# Tuning a minibinder against a SnoaL-like protein

The target is a SnoaL-like domain-containing protein from Acinetobacter gerneri.

Target sequence: MKQFDLKQRAIEFLGLITQGEIQQAYADYAAENMIHHNAYFKGDRESLKNGMLANDQLFPHKIYDVKHVYQDQETVIVHAHLRFEIDDIGMNVIHICRFEQAKIVELWDIGQTIPTEKLNENGVF

Starting minibinder, 63 residues: MFTERERRRFEFQIRVLRDYVRLMGGNPDGMTDEELVRFMRRKFPEIGRLYRRLLRYIRERDQ

Predicted complex (target, then binder):
């Protein structure tokens, strides 16, 4: 019986993306028929990949700090602090990766800008 | 005042940003560089530090 560590595979995919290794991330982790739900791009695999490539050209030194990882069956949820530069306050982000075997077939990303005014005393993580 | 290498970097970033707007389904080709940056700031405000740098560069370039 073949088992994959899906939490680790999701973290590896997102890490490669934020380190600028988008071609490798997609080659190793994204199914050919992957779809996604980012509201700003067309829903096919290549449209999101091209958006990630453009984003990397704008921000080649992003930091992706994983806070929590959850799994329900073949779906992994990664809760992270994304900064576009070291001095950035960043974003609170959720990535949801649904796998078939070792490959992501469906991806959601949800982000919330972290405000400079800290109204919520509990923070956002 | 910007060095020649800094100017080339900003011009590259403006080109990438124009492509990014196109990928998002926008129509960037009729926009000035300043209009482009302001459009993206409205749509994607979380990277405001980049927009401030680009706007400063564009305004100095265009004087």
């Amino acid at each position: 019986m073949k088992q994959f560590d899906l939490k680790q595979r999701a973290i590896e995919f997102l890490g490669l993306i934020t380190q600028g290794e988008i071609q490798q991330a997609y080659a190793d982790y994204a199914a050919e028929n992957m779809i996604h739900h980012n509201a700003y791009f067309k829903g096919d695999r290549e449209s999101l990949k091209n958006g990630m490539l453009a984003n990397d050209q704008l921000f080649p030194h992003k930091i992706y700090d994983v806070k929590h990882v959850y799994q329900d069956q073949e779906t992994v949820i990664v809760h992270a602090h994304l900064r576009f530069e070291i001095d950035d306050i960043g974003m609170n982000v959720i990535h949801i990766c649904r796998f078939e075997q070792a490959k992501i077939v469906e991806l959601w990303d949800i982000g919330q800008t972290i405000p400079t005014e800290k109204l919520n005393e509990n923070g956002v993580f | 005042m910007f060095t020649e290498r800094e100017r080339r970097r900003f011009e590259f970033q403006i080109r990438v940003l124009r492509d990014y707007v196109r990928l998002m389904g926008g129509n960037p080709d009729g926009m000035t560089d300043e209009e482009l940056v302001r459009f993206m700031r409205r749509k994607f405000p979380e990277i405001g530090r980049l927009y401030r740098r680009l706007l400063r560069y564009i305004r100095e370039r265009d004087q």

The site is largely hydrophobic. Binder helix 1 lies across target loop residues Y40 and F41 and a helical stretch bearing N50, G51, A54, Q57 and L58. The binder's helix 3 and the loop before it meet target F59, F84 and M91, beside an acidic edge that includes E85 and D87.

However plausible they look, all structures and binding effects here are computed, not measured. Each variant is made from, and compared with, the best design so far, called the incumbent.

## 1. L23F+E46D

L23F+E46D scores far below the starting design. In the incumbent, binder L23 rests against target F41 and N50, and binder E46 against target M91. The variant cannot be placed reliably, so the bulkier ring and the shorter acid both remain suspects.

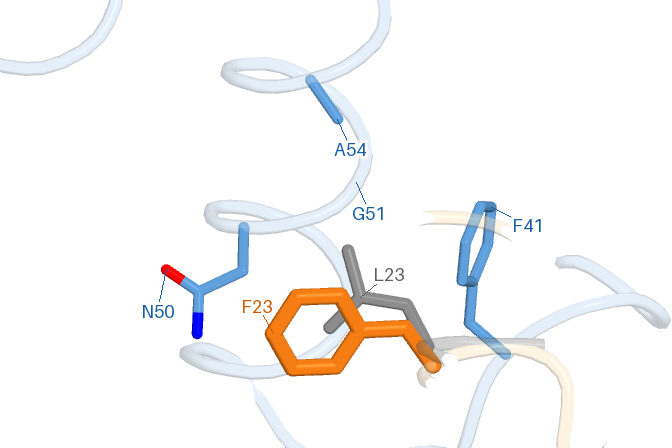
L23F laid onto the earlier pose, with the old side chain gray, the new one orange and target F41, N50, G51 and A54 blue. These views use one predicted model apiece and draw its polar contacts as dashes; a bond that most other predictions lack is treated as absent in the text.

## 2. L17P+L23Y

L17P+L23Y is predicted to bind far more weakly. Binder L17 only grazes target L58, while L23 sits on target F41 and N50. No trustworthy pose emerges. Proline may disrupt helix 1, or tyrosine may be too large for position 23.

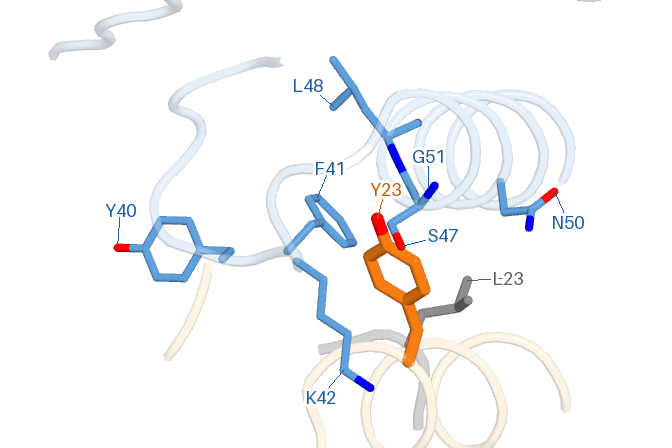
L23Y laid onto the earlier pose, near target Y40, F41, S47 and N50.

## 3. V16W+L50I

The pair V16W+L50I is predicted to be strongly deleterious. Binder V16 nestles among target A54, Q57 and L58, and binder L50 touches target F59. The new contacts are uncertain, but tryptophan plausibly overfills the space between the helices, and isoleucine's branching may also cost something.

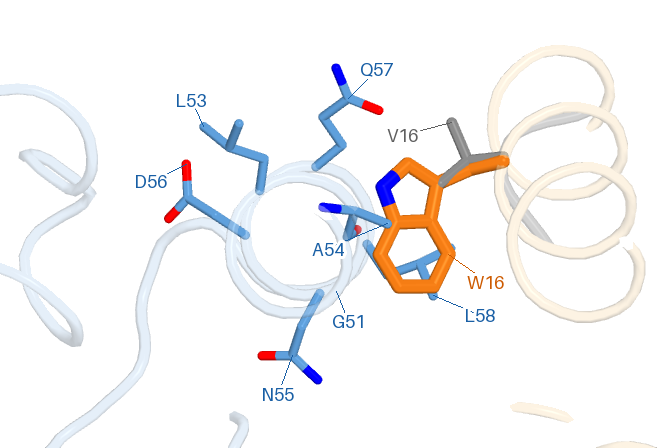
V16W laid onto the earlier pose, beside target A54, Q57 and L58.

## 4. V16G+R49K

With V16G+R49K, the design scores far below the incumbent and has no dependable pose. Glycine removes the side chain that meets target A54, Q57 and L58, and tends to loosen helices. Lysine keeps the charge of binder R49, though perhaps not its salt bridge to target D87.

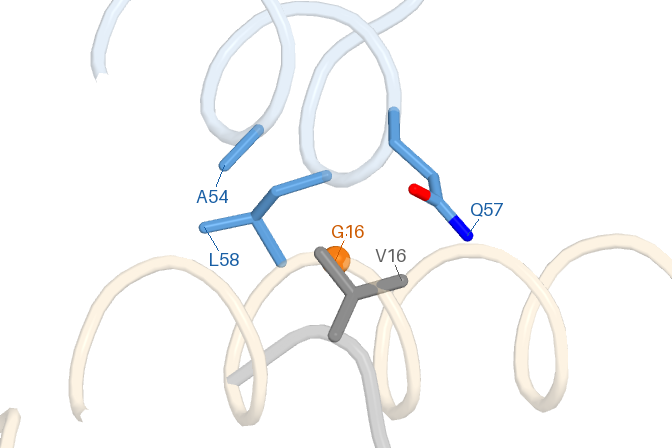
V16G with target A54, Q57 and L58.

## 5. L23M+L50Y

L23M+L50Y is predicted to be about neutral, so the starting design stays. Binder M23 keeps target F41 and N50 and adds A54. Binder Y50 keeps target F59, reaches F84, E85 and D88, and hydrogen-bonds to D88. Binder K43 and F44 also gain contact with target Y40. The contacts do not explain why this broader interface brings no advantage.

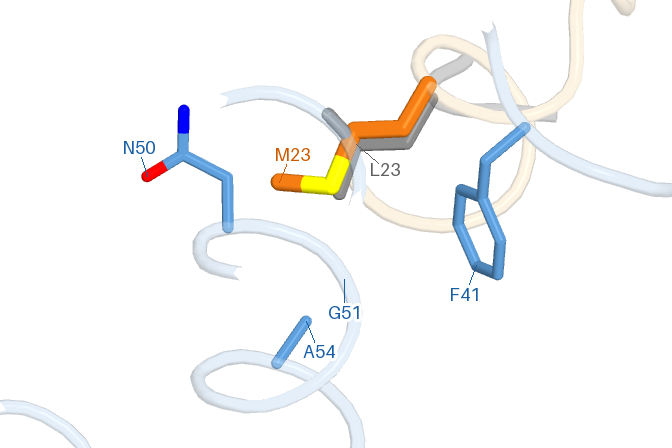
L23M with target F41, N50, G51 and A54.

## 6. Q13N+V16I

Q13N+V16I scores above the starting design and becomes the incumbent. Binder N13 sits against target L58, which Q13 only brushes, and binder L50 now reaches that leucine too. Binder I16 keeps valine's partners, target A54, Q57 and L58, with an extra carbon. Snugger packing around target L58 is a likely reason, though neither change can be credited alone.

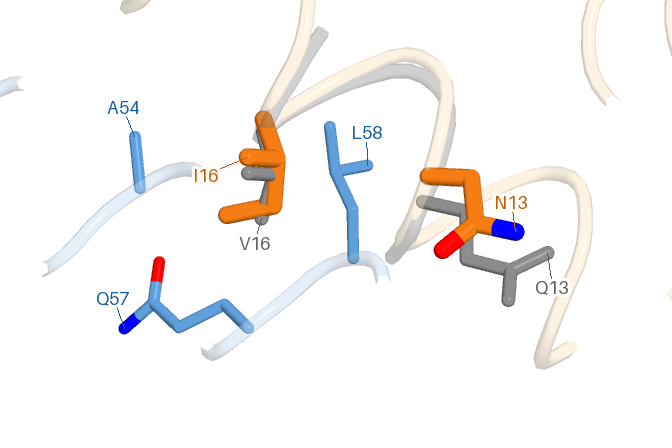
V16I and Q13N with target A54, Q57 and L58.

## 7. I16N+R53Y

I16N+R53Y is predicted to bind much more weakly than the new incumbent. Asparagine puts a polar amide where isoleucine meets target A54, Q57 and L58, and tyrosine cannot replace the salt bridge from binder R53 to target E85. Either loss could explain why the variant finds no convincing pose.

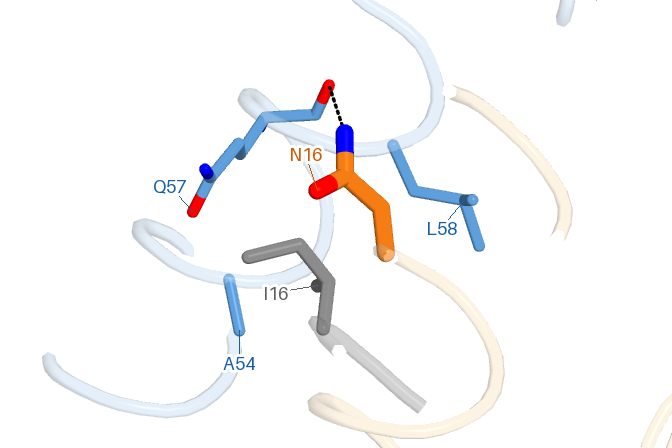
I16N with target A54, Q57 and L58.

## 8. M24L+R53H

For M24L+R53H, the predicted effect is strongly deleterious. Binder M24 lies against target Y40 and F41, and R53 pairs with target E85; their replacements cannot be located with confidence. Branched leucine may fit the rings less well than flexible methionine, and histidine is shorter than arginine and mostly uncharged.

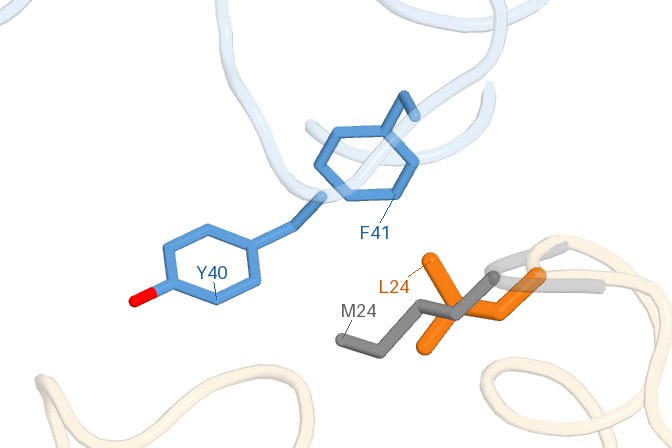
M24L with target Y40 and F41.

## 9. N13F+M24F

N13F+M24F scores far below the incumbent, and the binder adopts a different pose. Position 13 moves from target L58 to A54 and Q57, while position 24 leaves target Y40 and F41 for F84. This suggests that the original arrangement cannot accommodate one or both rings.

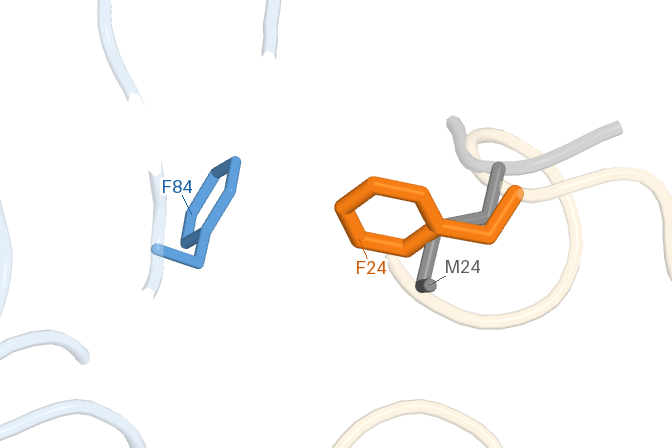
M24F near target F84, with the old binder laid onto the new pose.

## 10. E46F+I47L

E46F+I47L is predicted to bind far more tightly, and both changes carry forward. Binder F46 keeps glutamate's contact with target M91 and adds Y40. Binder L47 meets target F59 and F84, as isoleucine does, while binder Y20 loses touch with target G51. Trading a charge for a ring probably suits this hydrophobic patch, although leucine's share cannot be separated.

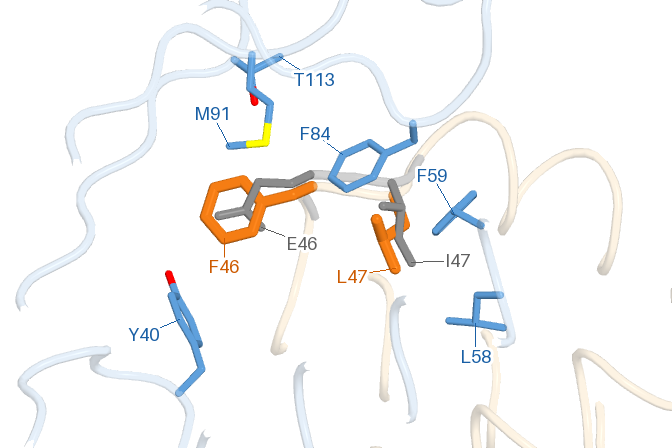
E46F and I47L with target Y40, F59, F84 and M91.

## 11. L47Y+R49N

The changes L47Y+R49N are predicted to be beneficial, giving a new incumbent. Binder Y47 retains target F59 and F84, adds L58 and hydrogen-bonds to N55, while binder Y20 loses its own bond to that asparagine. Position 49 trades a salt bridge with target D87 for a hydrogen bond to D88. Tyrosine seems well matched to a hydrophobic surface with a polar partner nearby, but either change may drive the gain.

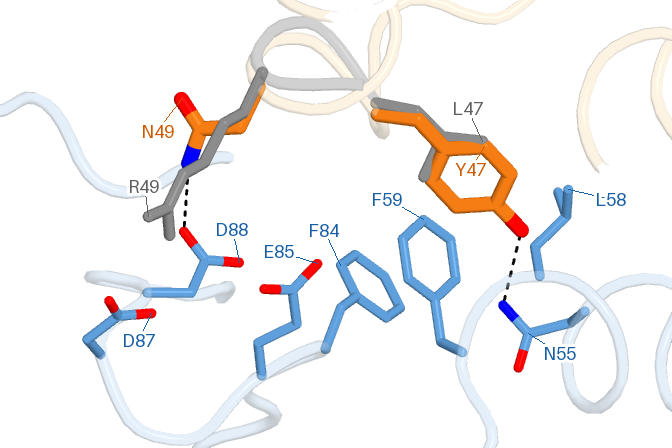
L47Y and R49N with target N55, L58, F59, F84, D87 and D88.

## 12. L17T+F46L

L17T+F46L scores far below the incumbent, with no reliable placement. Leucine removes the ring that spans target Y40 and M91. Binder L17 hardly reaches target L58, but threonine there could weaken helix 1 or the binder's own packing.

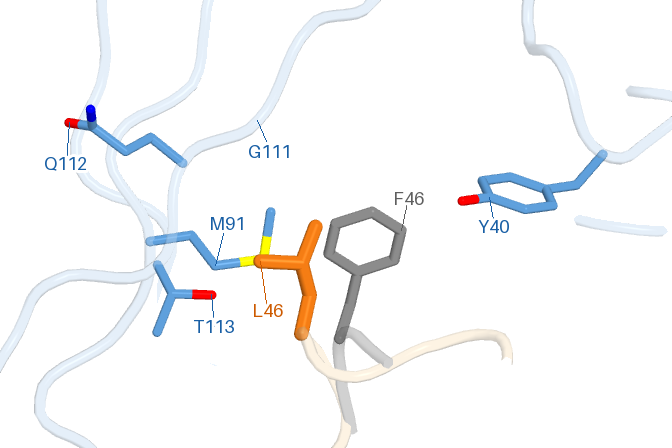
F46L with target Y40, M91, G111 and T113.

## 13. L23Q+F46Y

Much weaker binding is predicted for L23Q+F46Y. Binder Y46 still meets target Y40 and M91. Binder Q23, however, gives up leucine's packing against target F41 and N50 and merely skims F41, S47 and G51, while binder M24 loses target F41. This points toward the polar side chain at 23, without clearing the added hydroxyl at 46.

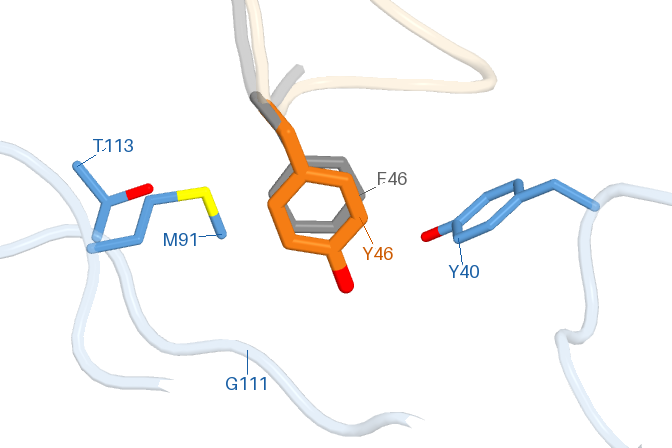
F46Y with target Y40, M91, G111 and T113.

## 14. R9Y+F44Y

R9Y+F44Y is predicted to be strongly deleterious. In the incumbent, binder R9 hydrogen-bonds to the backbone of target Q57 and L58, and binder F44 leans on target Y40. The variant's pose is unresolved. Tyrosine is unlikely to reproduce arginine's bonds, and a hydroxyl at 44 may be awkward to bury.

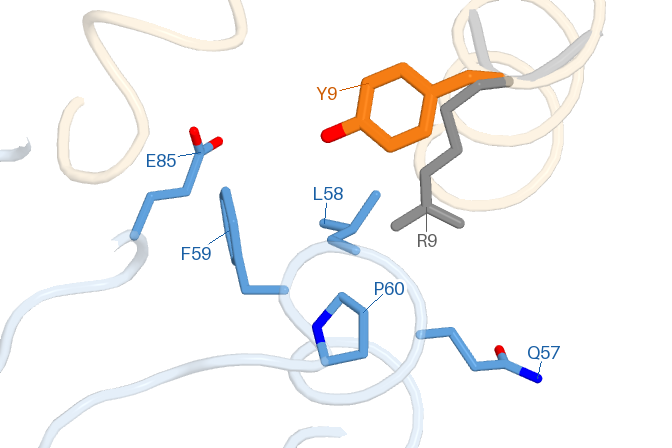
R9Y laid onto the earlier pose, near target Q57, L58, F59 and P60.

## 15. F44W+F46M

The variant F44W+F46M scores below the incumbent. Binder W44 keeps target Y40 and adds F41, whereas M46 keeps target M91 but exchanges Y40 for F84. Losing the ring at 46 may outweigh the added contacts, or tryptophan may itself fit poorly.

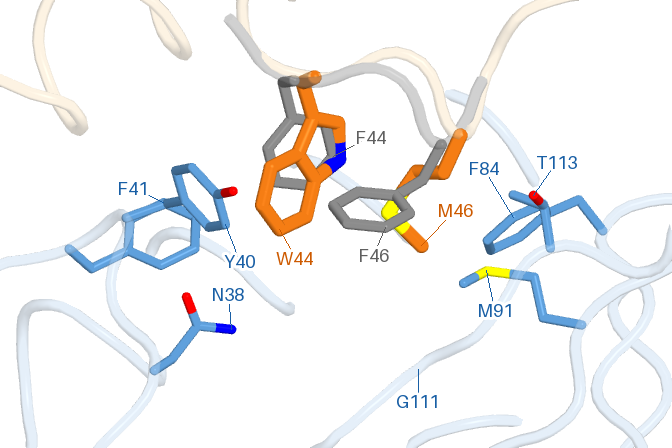
F46M and F44W with target Y40, F41, F84 and M91.

## 16. Y20H+Y47E

Y20H+Y47E is predicted to bind far more weakly and yields no credible pose. Histidine offers less hydrophobic surface where binder Y20 covers target F41, A54 and L58. Glutamate would bring a charge to target L58, F59 and F84, probably a poor substitute for the ring of binder Y47 and its bond to target N55.

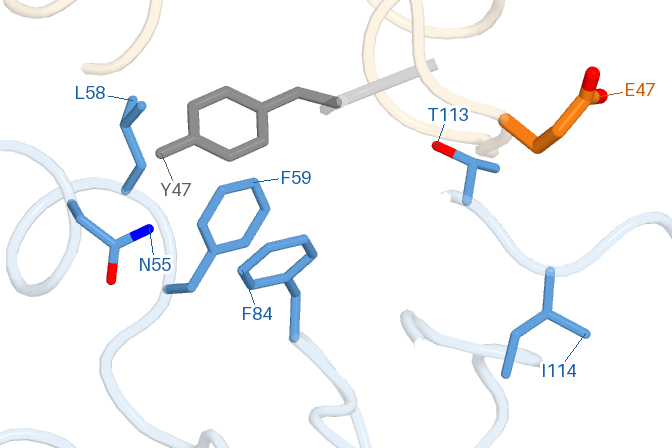
Y47E laid onto the earlier pose, near target N55, L58, F59 and F84.

## 17. L23N+F46M

With L23N+F46M, the design scores far below the incumbent. Binder M46 retains target Y40 and M91, but N23 makes no lasting contact, and binder M24 loses target Y40 and F41. The drop exceeds that of variant 15, which shares F46M, suggesting that a polar residue at 23 releases this end of helix 1.

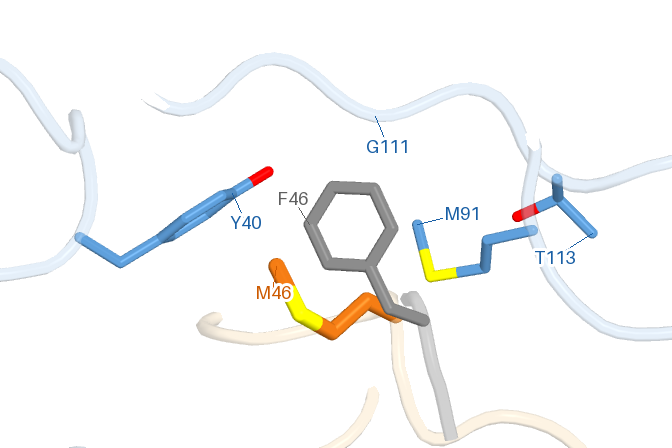
F46M with target Y40, M91, G111 and T113.

## 18. N13Y+K43M

N13Y+K43M is predicted to be deleterious, and the incumbent stands. Position 13 still meets target L58, and position 43 still only brushes target Y40. Binder R9, however, loses its hydrogen bonds to the backbone of target Q57 and L58, perhaps displaced by the tyrosine one helical turn away.

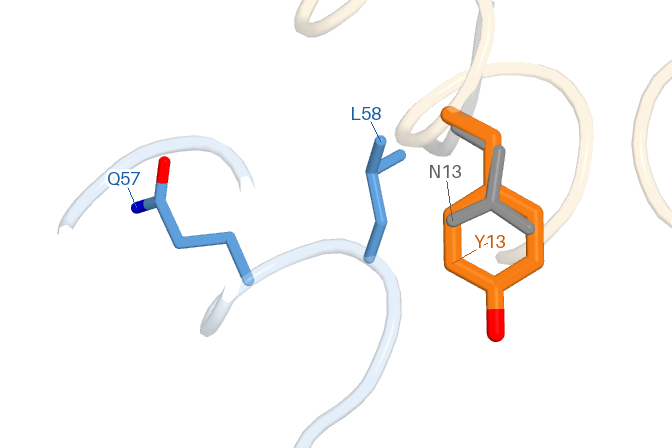
N13Y with target Q57 and L58.

## The final design

The best design is variant 11, which carries Q13N+V16I+E46F+I47Y+R49N relative to the start. It scores far above the starting design, and its interface is predicted with confidence.

Final sequence: MFTERERRRFEFNIRILRDYVRLMGGNPDGMTDEELVRFMRRKFPFYGNLYRRLLRYIRERDQ

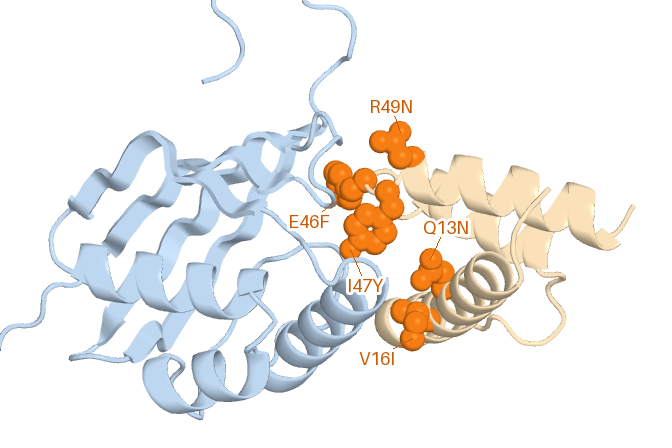
The final complex, with the target pale blue, the binder pale orange and side chains that differ from the start as orange spheres.

## What this target wants

The predictions favor a hydrophobic face on binder helix 1: I16 against target A54, Q57 and L58, Y20 over target F41, A54 and L58, and aliphatic L23 and M24 by target F41. Methionine appears tolerable at 23. In the binder loop they favor aromatics, with F44 and F46 on target Y40, F46 also on target M91, and Y47 covering target L58, F59 and F84 while bonding to N55. Binder F12 and L50 extend the packing.

At the rim, the favored side chains are polar: binder R9 bonding to the target backbone, a compact N13 beside it, N49 toward target D88 and a positive R53 opposite target E85.

The predictions disfavor variants with rings at binder positions 13 or 23, amides at 23, leucine or phenylalanine at 24, or a tiny, huge or polar residue at 16. The same holds for those that replace L17, F44 or F46, remove R9 or R53, or put an acid at 47. Because the changes come in pairs, each single-position preference is an inference, and extra contacts alone do not ensure tighter predicted binding.